Nanobody Design Against the PhiH1 Repressor-like Protein

The target is the PhiH1 repressor-like protein from Halobacteria, possibly a single domain of it: MSTAEPIMDADDMRDADWAILEVLREGRANAPLIAEQAGYSAQYVRERLGRLKQDDIVEPLGHGMYAINPEEIPNREDGDA

The starting nanobody, numbered sequentially along its chain, is: QVQLVESGGGLVQAGGSLRLSCAASGSTSNFPLMGWYRQAPGKQREVVATSDSDGITYYADSVKGRFTISRDNDKNTVDLQMNNLKPEDTADYYCRALEFDSDYDVDYYWGQGTQVTVSS

Predicted complex (target, then binder):
């Protein structure tokens, strides 16, 4: 039942994913707060949080709250480094 | 430095229309996410409309069907066409843009705002 730890690279990230992560850098938040601050619907945010959780980029903290796992965040412009 | 400059605000009668425009200066970079927020006196700033480079557009329920957001990525502008304006649309309107400035860092930038007043 264990799945491989999938790794989302920067090309897999949507604009919404980056906006969600920026909100979460300020601290833990739930989908409604993230949606208001990132500028997306709460339903879309929940969909993206599910995808980000699948790749361990975010972790659920209970009660709808999420936090980032900074070490799992893909590099946006890895090729220029 | 990136600066966002709003224009198009003003006084308009209820039922009228205004078009807000926001242009980035100090950078030629494309912005993945651009949008409009507003703040009425005594209220918290709220999202009005956003548009991203993945084709996702969001509108607050209070403006759906009346407001249309559009982008010109060649000019780094985002416009908000506001039709059938109501007194409750009276607010300072702020442009916001997302910029990638490092491998995983993301910055938001805000304009200084443009006032929209809708009289009955």
């Amino acid at each position: 039942m264990s799945t491989a730890e999938p790794i989302m690279d920067a090309d897999d990230m949507r604009d919404a994913d980056w906006a969600i992560l920026e909100v979460l850098r300020e601290g833990r938040a739930n989908a409604p707060l993230i949606a208001e601050q990132a500028g997306y619907s709460a339903q879309y945010v929940r969909e993206r949080l599910g995808r980000l959780k699948q790749d361990d980029i975010v972790e659920p903290l209970g009660h709808g709250m999420y936090a980032i796992n900074p070490e799992e965040i893909p590099n946006r412009e890895d090729g220029d480094a | 430095q990136v600066q966002l400059v709003e224009s198009g605000g003003g006084l308009v009668q209820a039922g009228g229309s205004l078009r807000l425009s926001c242009a980035a200066s100090g950078s030629t970079s494309n912005f993945p996410l651009m949008g409009w927020y507003r703040q009425a006196p005594g209220k918290q700033r709220e999202v009005v409309a956003t548009s991203d480079s993945d084709g996702i557009t969001y509108y607050a329920d209070s403006v759906k069907g009346r407001f249309t957001i559009s982008r010109d990525n060649d000019k780094n502008t985002v416009d908000l066409q506001m039709n059938n304006l109501k007194p409750e649309d009276t607010a300072d309107y702020y442009c916001r843009a997302l910029e990638f400035d490092s491998d995983y860092d993301v910055d938001y930038y805000w304009g200084q705002g443009t006032q929209v007043t809708v009289s009955s």

All structures and binding outcomes here come from computation, and none is measured by experiment.

The first variant makes S29F and L33Q in the binder's CDR1 and is predicted to bind better than the start. L33 simply packs against target Y40. Q33 keeps that packing, and its amide adds hydrogen bonds to Y40 and to the target backbone at A38 and G39. Nearby, the binder's framework residues Y37 and V47 gain hydrogen bonds to target E36. Position 29 has no lasting contact before or after, so glutamine is the likelier contributor. This variant becomes the running best.

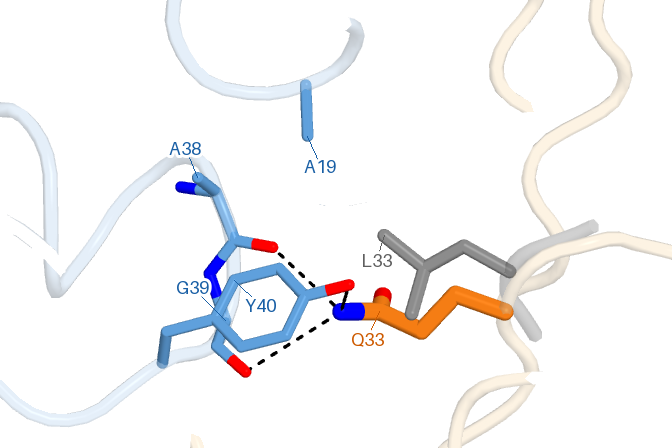
L33Q beside target A38, G39 and Y40, with the old side chain in gray, the new one in orange and target residues in blue. Only one of the repeated predictions is pictured each time, with dashes for its possible hydrogen bonds; the discussion ignores those that don't recur across predictions.

With L98F and S102R in CDR3, the modelled interface improves. L98 only grazes target A19 and A38, whereas the larger F98 rests against D15 and A19, plausibly filling space that leucine leaves open. Position 102 stays at the margin near target R76. Some other CDR3 contacts are lost, including a salt bridge from D105 to target R25. Both edits are carried forward.

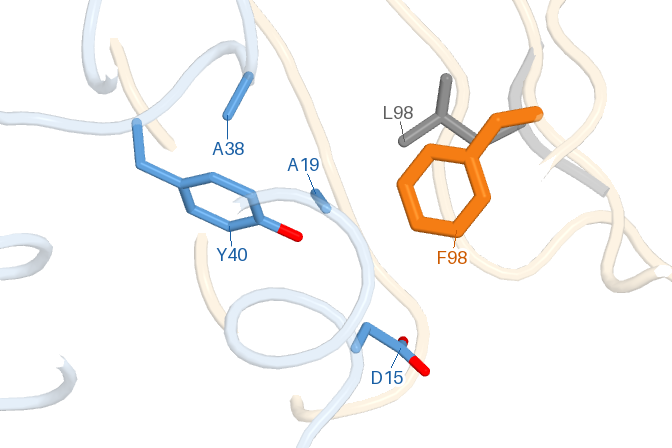
L98F with target D15, A19, A38 and Y40.

A variant combining D52E and Y58H in CDR2 with D105P in CDR3 is expected to be a much weaker binder. It has no reliable docked structure, so only the old contacts can guide us. D52 hydrogen-bonds to target Y40 and packs against Y40 and D15, while Y58 lies against Y40 and S41. A longer acid or a smaller ring could disturb this fit, and proline could constrain CDR3. The running best is unchanged.

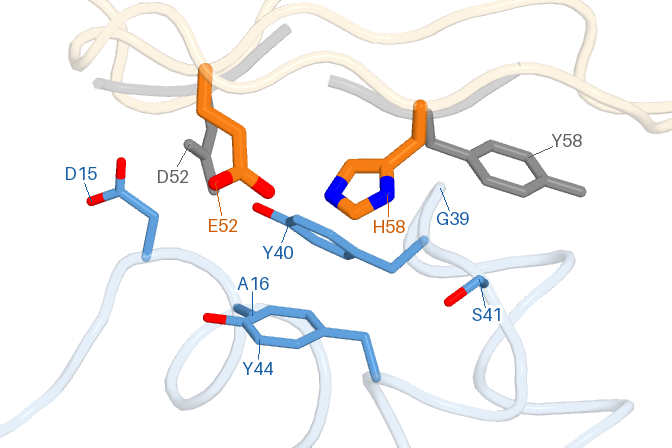
D52E and Y58H, laid onto the earlier design's pose, near target D15, Y40 and S41.

D52N in CDR2 and D101I in CDR3 are predicted to destabilize the complex severely. D52 sits close to the like-charged target D15, so neutralizing it might seem helpful, yet no dependable pose emerges. Asparagine may be a poorer partner for target Y40. D101 only brushes target R76, although isoleucine there could still alter the loop. Neither edit is kept.

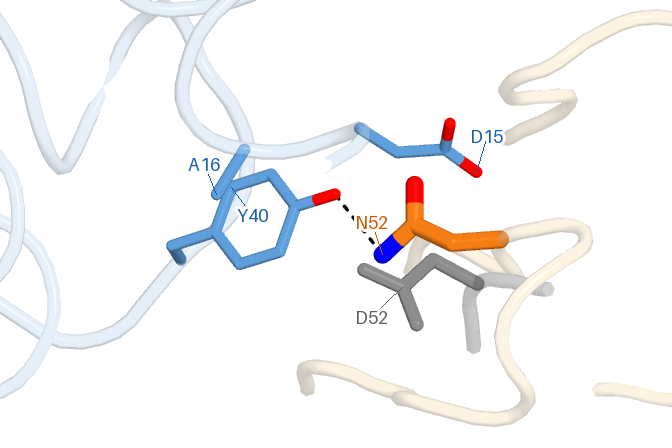
D52N with target D15, A16 and Y40.

The pair S53R in CDR2 and D103Q in CDR3 is predicted to bind worse. S53 hydrogen-bonds to target D15 through both its side chain and its backbone. Arginine trades those bonds for a salt bridge, while binder D52 loses its packing on D15 and Q33 its hydrogen bond to Y40. Q103 gains only faint contact with target R76 and E77. An attractive charge pair apparently does not repay the disturbance around it, and the running best stands.

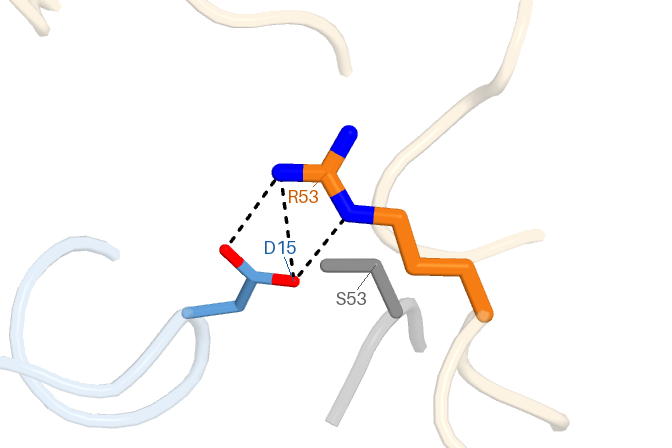
S53R next to target D15.

When Y58D in CDR2 joins Y104R in CDR3, the modelled interface deteriorates sharply, with no trustworthy pose. Y58 had packed against target Y40 and S41, and Y104 against W18 and the N75 to E77 stretch, where it also made backbone hydrogen bonds. Aspartate offers little surface for packing, and arginine could be repelled by target R76. Either might explain the result, and both are dropped.

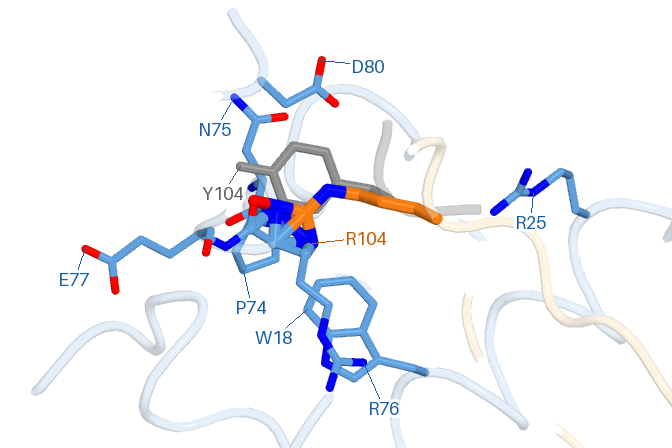
Y104R among target W18, N75, R76 and E77.

Two CDR2 edits, S53K and I56A, give what is expected to be a far weaker binder. The model cannot place it with confidence. Lysine removes the serine hydroxyl that bonds to target D15, and alanine removes most of the hydrophobic side chain lying against Y40 and Y44. Losing support at both sites is a plausible cause. The running best stays as it is.

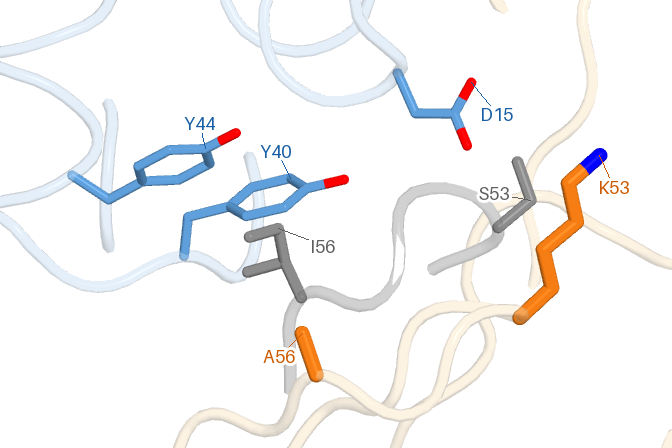
S53K and I56A with target D15, Y40 and Y44.

Q33Y in CDR1 with S53F in CDR2 is predicted to bind far worse, and its placement is uncertain. Both edits put a bulky ring where a polar side chain made hydrogen bonds: Q33 to target A38, G39 and Y40, and S53 to D15. The rings may crowd the interface without reproducing those bonds. This variant is set aside.

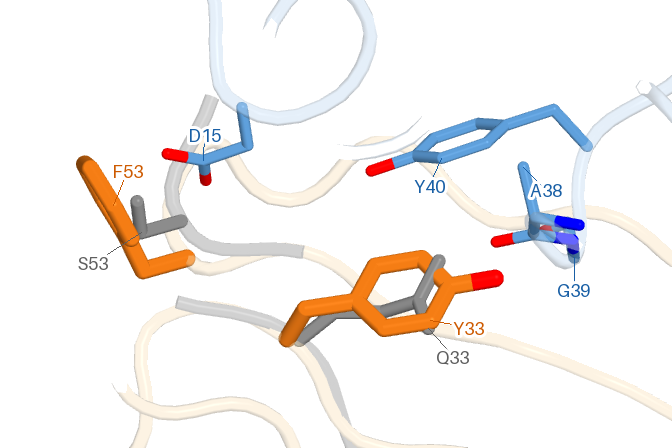
Q33Y and S53F, laid onto the earlier design's pose, near target D15, A38, G39 and Y40.

In CDR3, E99L and Y104A are predicted to stabilize the complex. Position 99 has no persistent target contact in either form, and alanine gives up everything Y104 did around target W18 and N75 to E77. Elsewhere, binder D54 gains a backbone hydrogen bond to D15, and D105 no longer sits close to the like-charged target E22. The loop may settle more comfortably, but the contacts do not fully explain the gain. This is the new running best.

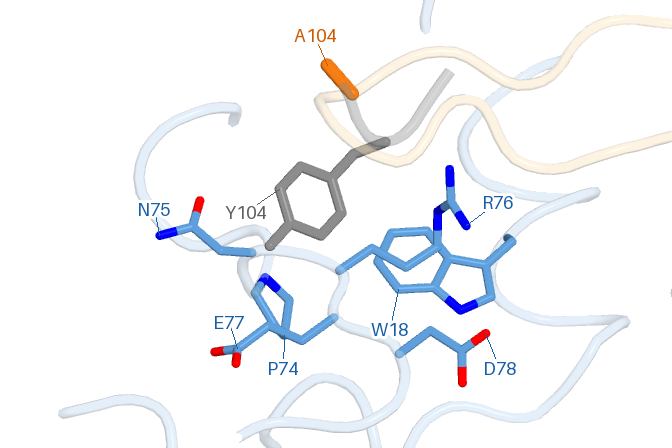
Y104A with target W18, N75, R76 and E77.

A104Y and V106D, also in CDR3, yield a variant expected to be a weaker binder. The restored tyrosine does not recover its former contacts. V106 had packed against target E22, while D106 makes no stable contact, as one might expect of an acid placed near another acid. Binder V47 also loses its packing on target E36. The edits are discarded.

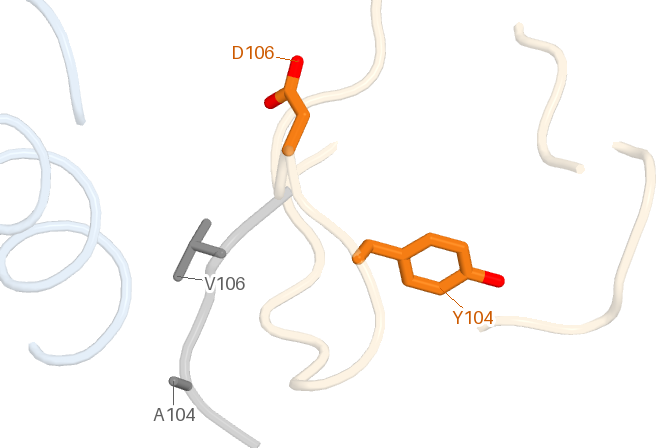
V106D and A104Y, with the old binder laid onto the new pose and no target residue near enough to draw.

With Q33V in CDR1 and S53K in CDR2, the modelled interface deteriorates greatly, and no convincing arrangement is found. Valine cannot make glutamine's side-chain hydrogen bonds to target A38, G39 and Y40, and lysine again displaces the serine facing D15. Arginine, lysine and phenylalanine at 53 all appear in variants that fare worse, suggesting a need for a small residue, though each comes with another edit. The running best holds.

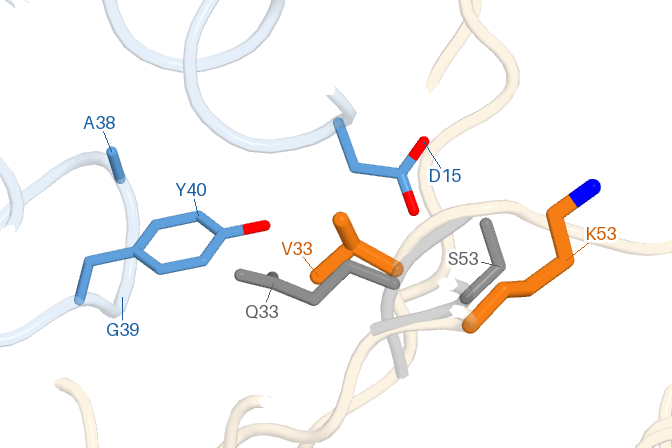
Q33V and S53K with target D15, A38, G39 and Y40.

The CDR3 edits R96Y and A104L are predicted to destabilize the complex heavily, leaving no credible pose. R96 donates hydrogen bonds to the target backbone at Q37 and A38, at the end of a helix, where exposed carbonyls suit a positive side chain. Tyrosine is unlikely to copy this. A104 has no regular contact to lose, but leucine's added bulk could also matter. Neither edit goes forward.

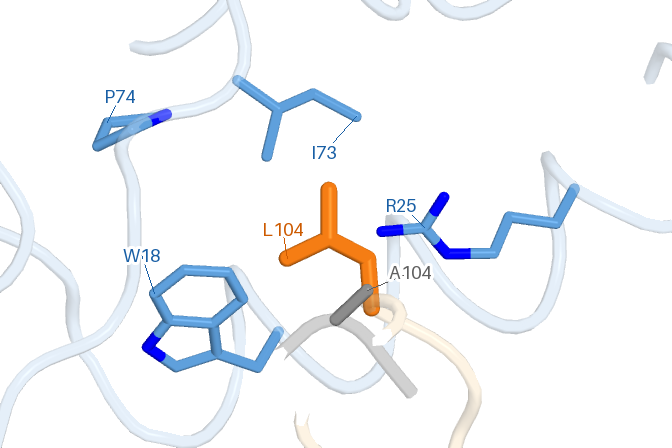
A104L, laid onto the earlier design's pose, near target W18, R25, I73 and P74.

F100I and V106S in CDR3 leave predicted binding about the same. Isoleucine keeps phenylalanine's packing against target W18 but loses R76. Serine exchanges packing on target E22 for a hydrogen bond to it, and binder Y108 picks up target V23. The gains and losses may roughly cancel, and the running best is retained.

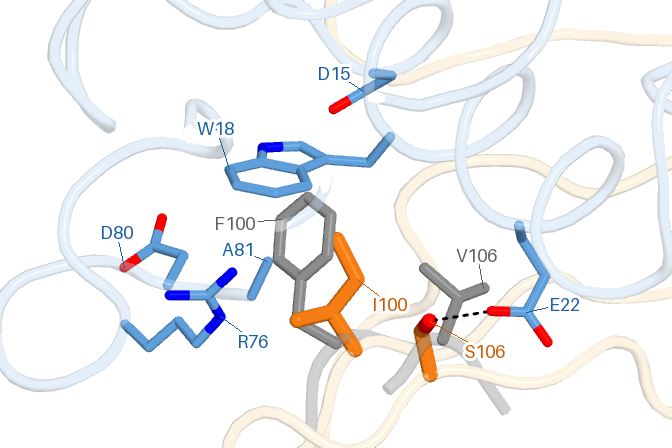
F100I and V106S with target W18, E22 and R76.

A variant with D54Y and Y58N in CDR2 is expected to be a much weaker binder. Its docking is unresolved. D54 had packed against target R14 and D15 and hydrogen-bonded to the D15 backbone, a close fit that tyrosine may be too large for. Asparagine removes the ring lying along target G39, Y40 and S41. Each replacement of Y58 accompanies a large predicted loss, though none is tested alone. These edits are not adopted.

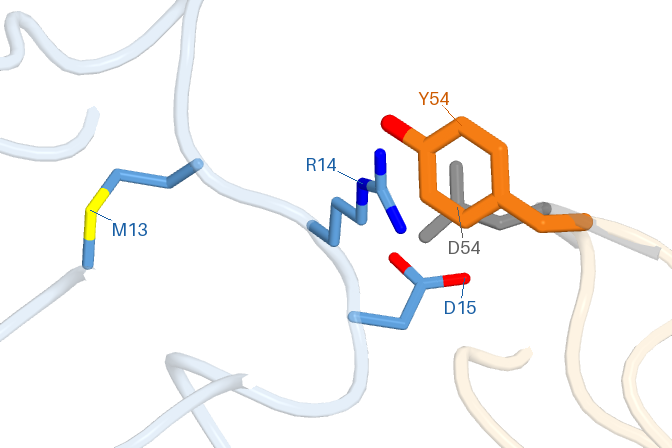
D54Y beside target M13, R14 and D15.

R102Q and V106S in CDR3 are predicted to bind worse. Position 102 remains peripheral, moving from slight contact with target R76 to slight contact with R25 and N75. This time S106 forms no lasting bond to target E22, so valine's packing is lost without compensation. The serine hydrogen bond seen earlier appears to depend on the rest of the loop. The running best keeps R102 and V106.

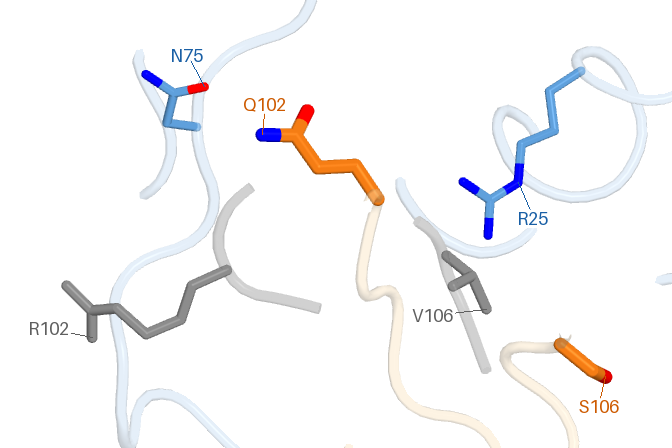
R102Q and V106S, with the old binder laid onto the new pose, near target R25 and N75.

Together, D101S, A104G and D105R in CDR3 are predicted to stabilize the complex. D105 only skims target R76, whereas R105 forms a salt bridge with E22 and packs against R25 despite their shared charge. Binder V106 gains a backbone hydrogen bond to E22, and F100 gains packing on D15, while D54 loses its own backbone's bond to D15. S101 makes no consistent contact, and G104 lightly touches target W18, R25 and R76. The salt bridge is the most evident explanation, though glycine's flexibility may help it form. All three edits are kept.

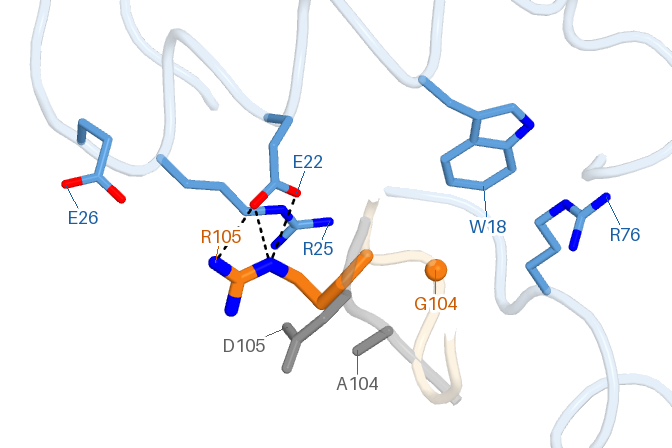
D105R and A104G with target W18, E22, R25 and R76.

This variant is the best overall, with a confidently modelled interface, and is predicted to bind far better than the start. It carries S29F, L33Q, L98F, E99L, D101S, S102R, Y104G and D105R.

Its sequence is: QVQLVESGGGLVQAGGSLRLSCAASGSTFNFPQMGWYRQAPGKQREVVATSDSDGITYYADSVKGRFTISRDNDKNTVDLQMNNLKPEDTADYYCRAFLFSRDGRVDYYWGQGTQVTVSS

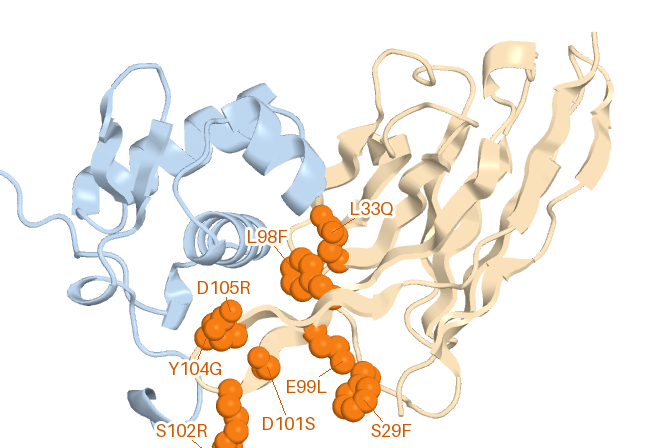
The whole final complex, with the target in pale blue, the binder in pale orange and side chains that differ from the start as orange spheres.

The predictions favor a binder that closely matches the target's Q37 to S41 stretch, with glutamine at 33, threonine at 50 and arginine at 96 bonding to the backbone, and I56 and Y58 packing around target Y40. Near target R14 and D15 they favor the short polar trio D52, S53 and D54, despite the like charges. Along the helix bearing target W18, A19 and E22, they favor phenylalanine at 98, a hydrophobic residue at 100, valine at 106 and arginine at 105, supported by a small residue at 104.

Because the edits come in groups, these preferences are inferences. The predictions argue against bulky residues at 53, replacing D52, Y58 or R96, shrinking I56, and placing an acid at 106 near target E22. Every variant that alters CDR2 is predicted to bind worse, so they favor preserving that loop and refining CDR3.